Q: The target is a putative cilia- and flagella-associated protein 20 from a eukaryote, possibly just one domain. Its sequence is: MFRNTFHTGFLSIYYAVGSKPLQIWDVQAKDGTVEPTTDQDLESTVLAIQGANISTTLISCPSDSHKTLGIKLPWIVFLVKNLDEHFSLEIEILDDKKYRRRFRASTFQASTRVASNICTMPLKLEAGWNQIKFNLDEFCSRAYGTHFSEALRVTVNANCRLRRVYFCDKSYTEAELPGEFKLFRVVRSEENIQRDVAAAAEGDGGQECDVEEEQLSE

The starting design, a 92-residue minibinder, is: GKKIRIIKSKRANEILKKIKKTKSKNKQLVYIDKLADESDDFDDAILFRDKNGKVLLKLTFEEILDTFSASKKIQKLLSKHKDVTVVVVKKN

This is the structural model for those sequences.
């Protein structure tokens, strides 16, 4: 899907305030709901993915089950709000040995388990909004001794509010992010420019490990 | 030379009882995750059997670790059968 697309360091596959944010996504809401809503903390649109059965309430990209993303950027970032309920996400990748590997992170899991084609791991969310950063190449090397080649599919299950899903070439601090990727919209004023400079000095540092999360201020 | 051992695990059957009792689909995922601990080698499997020993469902190591898919299969099985037990199959 994206193999022939120029990648400039960032590639967004979901953004809640876009014109058709789910255009490339398959939506399954059998035992729940998948609906845009206004989040009071962000004062902006997010996607509410909620259900009593997290396995059957989800969005998955690409929408066509026979297609793959083909994204070669090794970092994936999720901006999600913790709803204090069980939550799960999954990324399927192709490694440099041509194996398909599925990495699932779930709040209901206690320990990491590795099989030949799936690796499942615990996910711990902080209260409020989280920035979940995954180094997919590190996942491949730690779980299988191989290297990331490309992402094939991303799935986000209940229960969360989702703002953005994007790929990038490295871990970026909040100050280094382009304004469109920040949790809050960029306002063109000297006061906001000065605040962004101060935030860069404090930094949301890149996190290295299988599962990382970071609570965003603001 | 591959030996197949069938192990009647008391712990696995205790976990199955908890799966049968809980009404919460998400709590069932917690118990299915614990059931996966009974299968610790690539060649292992978990068999769900009726009271006569007939295999109703087989989940390989890979299949039980995919808890969402495994949950769907276990739920379908339990909706059709009342006297289900589990055994663990191990290969040497």
């Amino acid at each position: 899907m994206f193999r022939n697309t120029f990648h400039t360091g960032f590639l967004s596959i979901y953004y809640a305030v876009g014109s058709k944010p789910l255009q490339i996504w398959d939506v399954q809401a059998k035992d729940g709901t998948v609906e845009p809503t206004t989040d009071q903390d962000l004062e902006s649109t997010v996607l509410a993915i909620q259900g009593a059965n997290i396995s059957t309430t989800l969005i998955s990209c690409p929408s066509d089950s026979h297609k793959t993303l083909g994204i070669k950027l090794p970092w994936i970032v999720f901006l999600v709000k913790n709803l204090d309920e069980h939550f799960s996400l999954e990324i399927e990748i192709l490694d440099d040995k041509k194996y398909r590997r599925r990495f699932r992170a779930s709040t209901f899991q206690a320990s990491t388990r590795v099989a030949s084609n799936i690796c499942t791991m615990p996910l711990k969310l902080e209260a409020g909004w989280n920035q979940i950063k995954f180094n997919l190449d590190e996942f491949c090397s730690r779980a299988y001794g191989t290297h990331f080649s490309e992402a094939l599919r991303v799935t986000v299950n209940a229960n969360c509010r989702l703002r953005r899903v994007y790929f990038c070439d490295k871990s970026y601090t909040e100050a280094e992010l382009p304004g469109e990727f920040k949790l809050f919209r960029v306002v063109r004023s000297e006061e906001n420019i000065q605040r962004d400079v101060a935030a860069a000095a404090e930094g949301d540092g890149g996190q290295e490990c299988d599962v990382e999360e970071e609570q965003l201020s603001e | 030379g591959k030996k197949i051992r069938i192990i009647k695990s008391k712990r696995a059957n205790e976990i199955l009882k908890k799966i049968k009792k809980t009404k919460s689909k998400n709590k069932q995922l917690v118990y299915i995750d614990k059931l996966a601990d009974e299968s610790d080698d690539f060649d292992d499997a978990i068999l769900f059997r009726d009271k006569n020993g007939k295999v109703l469902l087989k989940l390989t190591f890979e299949e039980i670790l995919d808890t969402f898919s495994a949950s769907k299969k276990i739920q379908k099985l339990l909706s059709k059968h009342k006297d289900v037990t589990v055994v663990v199959v191990k290969k040497n």

Where do they meet?

A: On a surface of strands and loops. The binder's second, third and fourth helices face the target's N53 to S55, R102, R104, F108 and R113 to I118. All structures and outcomes here are computed predictions, with no binding measured in an experiment.

Q: The first trial is D37P+F68S. In the binder's second helix, D37 forms a salt bridge with target R113; in the fourth, F68 lies against target I54, S55, S88, R104 and F108. What happens?

A: The pair is predicted to be tolerated, with no real gain, so the starting sequence remains the working design. P37 only grazes R113, and S68 touches just S55. The binder shifts and finds other contacts, including its F42 against target V114 and A115, which may offset the losses.

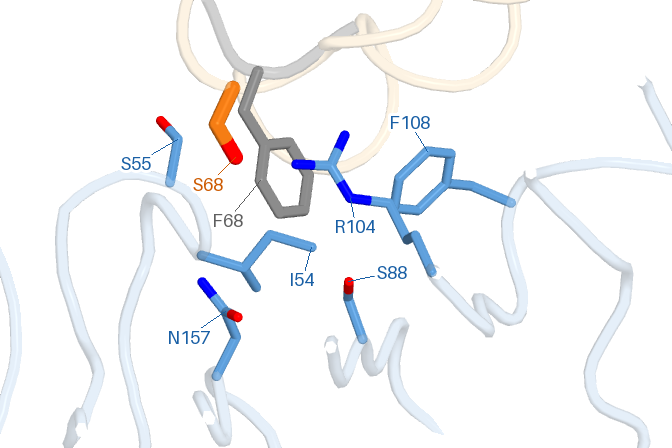
F68S near target I54, S55 and F108, with the old side chain gray, the new one orange and target residues blue. Throughout, dashed lines are the polar contacts of just the one model drawn; the discussion ignores those that don't recur across predictions.

Q: What about F61L+F68M? Binder F61, in the third helix, rests on target A115, and F68 sits as before.

A: This ranks about level and is not kept. L61 has no steady contact, while M68 covers much of the old patch and reaches target N157. Flexible methionine may substitute adequately for the ring.

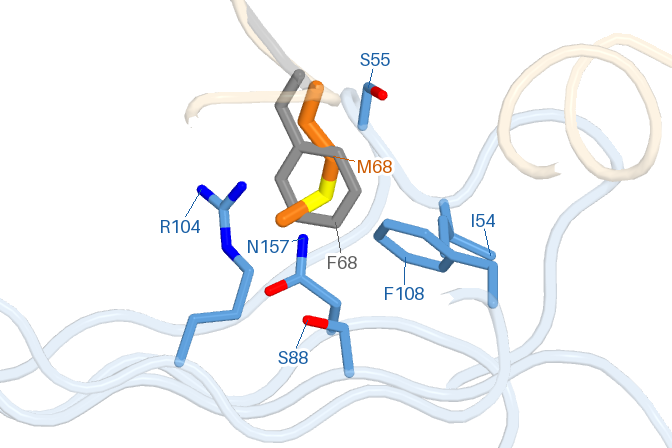
F68M beside target I54, S55, R104, F108 and N157.

Q: Next is L29W+T67D. L29, in the binder's second helix, touches target I54 and F108; T67, in the fourth, also touches F108.

A: The combination is predicted to be severely damaging and is dropped. No reliable binding arrangement emerges. Tryptophan may crowd this greasy patch, or aspartate may put a charge against it; either could be responsible.

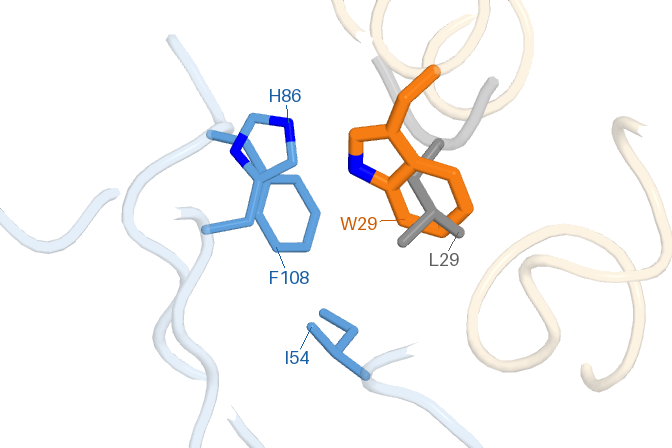
L29W with target I54, H86 and F108.

Q: And K25A+F68H? K25, in the binder's second helix, leans on target N53, and F68 still covers the patch around target I54 and F108.

A: It ranks better and becomes the working design. A25 still touches N53. H68 keeps a ring against I54, S55 and F108 while hydrogen bonding to target S55 and S88, and binder K72 now meets S55. A polar ring plausibly suits a patch mixing hydrophobic groups with hydroxyls, though the alanine may contribute too.

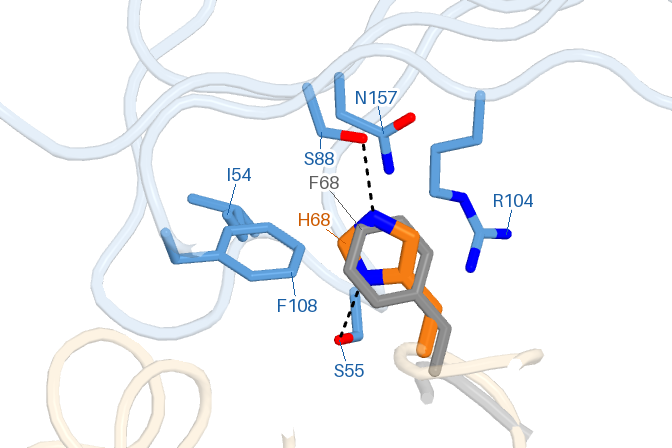
F68H among target I54, S55, S88 and F108.

Q: How does L29M+S71M fare? Binder L29 contacts target I54 and F108, while S71, in the fourth helix, just brushes target S55.

A: It is computed to be unfavorable, so both are left behind. M29 keeps leucine's partners, and M71 only skims target N53 and S55. Binder K72 loses S55, and binder E62 loses a contact with target I118. The longer side chains may disturb the fit, but their effects cannot be separated.

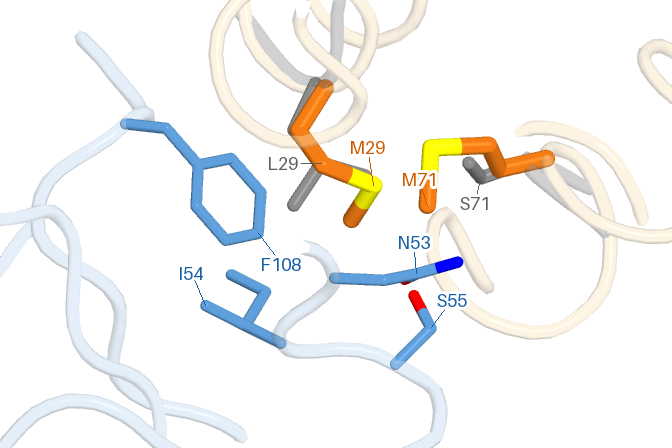
L29M and S71M near target N53, I54, S55 and F108.

Q: Take H68D alone. The binder's histidine touches target I54 and F108 and hydrogen bonds to S55 and S88.

A: Aspartate ranks worse, and H68 stays. D68 retains the S55 bond and forms a salt bridge with target R104, but gives up I54, F108 and S88. The bridge apparently does not repay that exchange. Since serine was tolerated in an earlier pair, placing a charge here may matter as well as losing the ring.

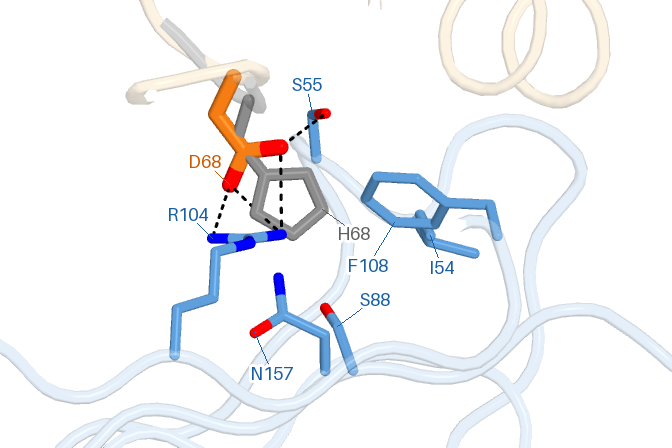
H68D with target I54, S55, S88, R104 and F108.

Q: What does E62P do? E62, in the binder's third helix, touches target A115, N117 and I118 and hydrogen bonds to the N117 backbone.

A: The prediction is that it is damaging, so glutamate remains. P62 reaches only A115. Proline cannot supply that hydrogen bond and may also distort the helix.

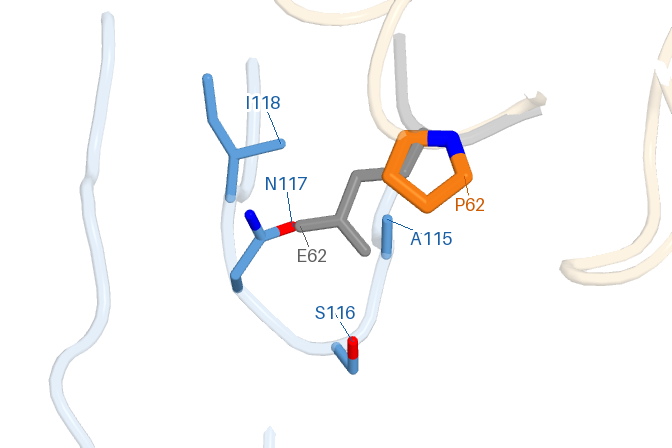
E62P beside target A115, N117 and I118.

Q: Consider N26H+Q75L. In the binder's second helix, N26 hydrogen bonds to the backbone of target G51, A52 and I54 and touches N53 and I54. Q75, in the fourth, barely reaches N53.

A: This ranks far worse and is discarded. The complex is too uncertain to assign contacts. Asparagine's compact amide can both donate and accept backbone hydrogen bonds, so its loss is the likelier cause, though Q75L is not cleared.

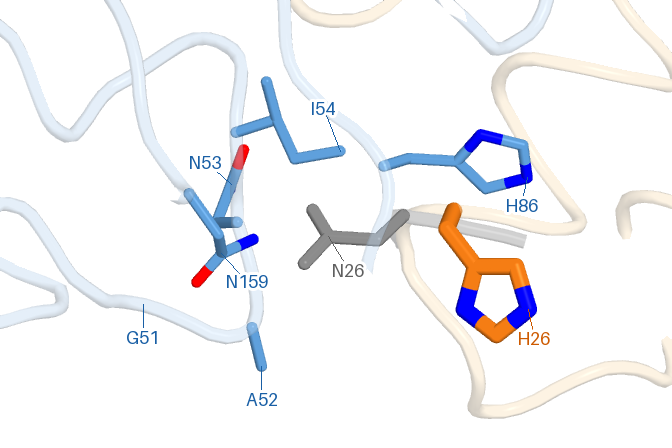
N26H next to target G51, A52, N53 and I54.

Q: Then V30W+E62Y? V30, in the binder's second helix, sits against target H86 and F108, and E62 holds the target's N117 backbone.

A: These are computed to be strongly unfavorable, and neither is adopted. The prediction finds no convincing placement for the binder. Either large ring could crowd the interface, and tyrosine also removes the bonding carboxylate.

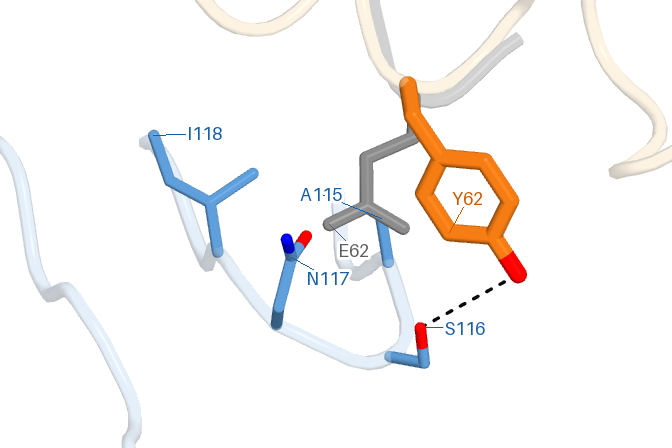
E62Y with target A115, S116, N117 and I118.

Q: What about F42D, in a binder loop where phenylalanine rests on target A115?

A: It is predicted to be advantageous and joins the working design. D42 nestles against target S116, hydrogen bonding to both its side chain and its backbone. Binder A36 and L65 gain contacts with target R113 and I118, though binder V30 loses H86 and D66 loses I118. This edge of the target loop seems to prefer a hydrogen bond acceptor to a greasy ring.

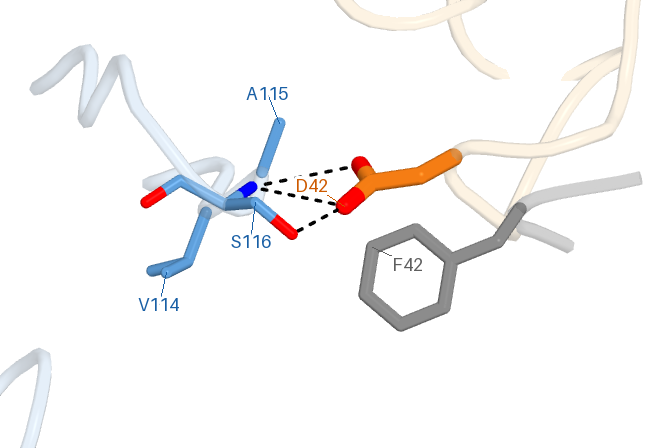
F42D beside target V114, A115 and S116.

Q: And V30L? Binder V30 now touches only target F108.

A: Leucine ranks worse, so valine stays. L30 keeps F108 and adds target H86, so the contacts do not explain the decline. The extra bulk may simply fit poorly.

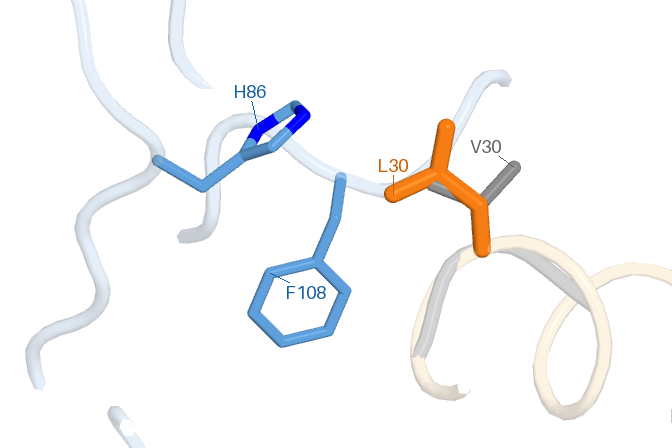
V30L near target H86 and F108.

Q: How about D42E, where the binder's aspartate bonds to the side chain and backbone of target S116?

A: Glutamate is predicted to be tolerated, without improvement, and D42 is retained. E42 still hydrogen bonds to S116 but loses the backbone bond, while binder V30 regains target H86. Either acid appears able to serve here.

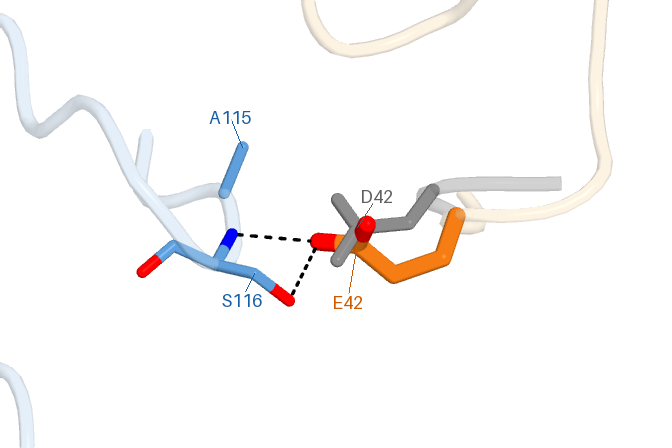
D42E with target A115 and S116.

Q: Now D41N+F61Y. D41, in a binder loop, has no lasting target contact, and F61 lies on target A115.

A: Together they are computed to be favorable, and both enter the working design. N41 still makes no steady contact, and Y61 still lies on A115, but nearby binder L65 gains target V114 and T120. The benefit may be indirect, through the seating of the third helix or the removal of a charge; neither replacement can take sole credit.

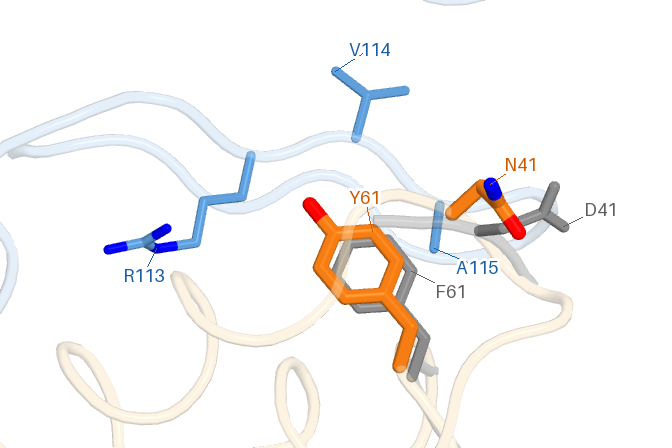
D41N and F61Y near target R113, V114 and A115.

Q: What follows from Y61L, given that the binder's tyrosine rests on target A115?

A: The design ranks worse and keeps Y61. L61 still touches A115, but binder L65 loses target V114, A36 loses target R113, and D33 loses its backbone hydrogen bond with R113. Tyrosine may help seat its neighbors. Leucine was tolerated in place of phenylalanine alongside F68M, so a ring is not always required.

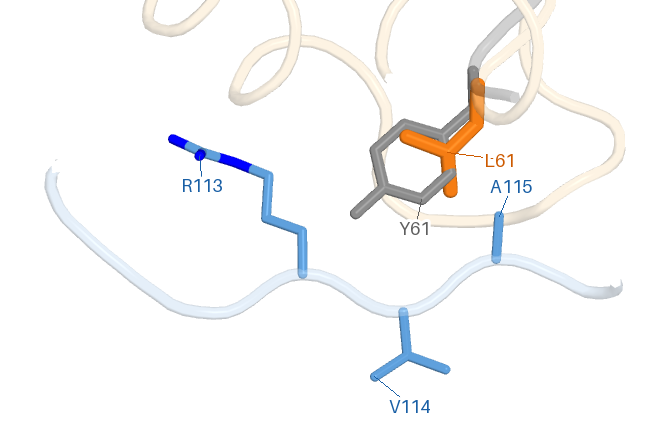
Y61L beside target R113, V114 and A115.

Q: And L29F, where the binder's leucine meets target I54 and F108?

A: Phenylalanine is predicted to be damaging and is not kept. F29 adds target S55, but binder H68 loses its hydrogen bond to S55, N26 its packing against I54, and L65 its contact with target T120. The ring probably nudges its neighbors out of place.

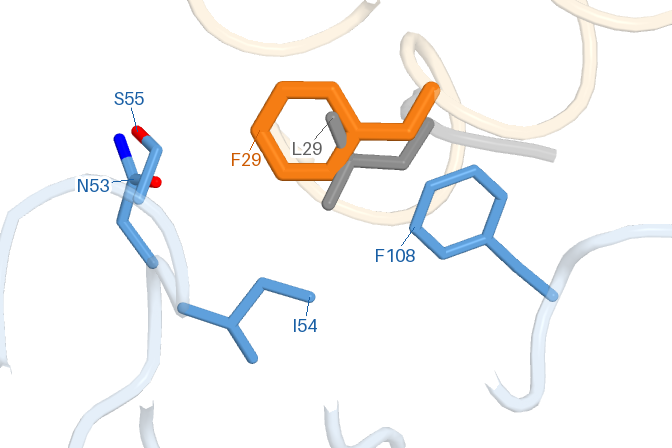
L29F with target N53, I54, S55 and F108.

Q: Which design comes out best overall?

A: The one carrying K25A+D41N+F42D+F61Y+F68H, which ranks far better than the start and has a confidently predicted interface. Its sequence is: GKKIRIIKSKRANEILKKIKKTKSANKQLVYIDKLADESDNDDDAILFRDKNGKVLLKLTYEEILDTHSASKKIQKLLSKHKDVTVVVVKKN

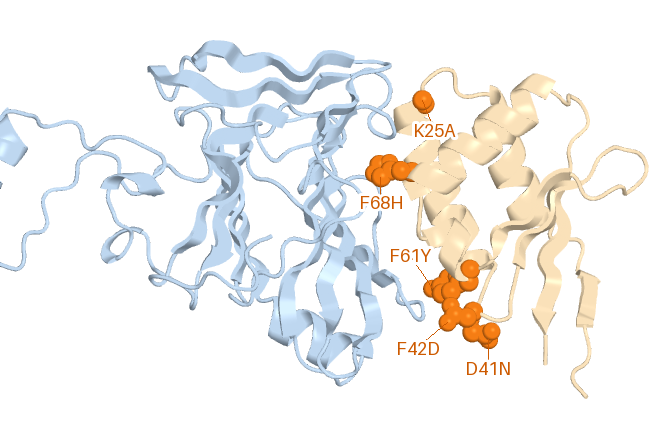
The final complex, with the target pale blue, the binder pale orange and side chains that differ from the start as orange spheres.

Q: What does this target want from a binder?

A: The predictions favor modest hydrophobic side chains around target I54 and F108, with leucine at binder position 29 and valine at 30. Beside them, they favor asparagine at 26 to bond with the target backbone, and histidine at 68 to combine packing with bonds to target S55 and S88.

Along the target's R113 to I118 stretch, they favor an acid at binder position 42 for S116, glutamate at 62 for N117 and tyrosine at 61 over A115. Binder L65 packs along this stretch, while binder D33 and D37 pair with target R113 and D66 with target R102, though none of these is tested alone.

They disfavor extra bulk at binder positions 29 and 30, proline at 62, aspartate at 68 and leucine in place of Y61. An added contact or salt bridge does not ensure better predicted binding when it costs the interactions around it.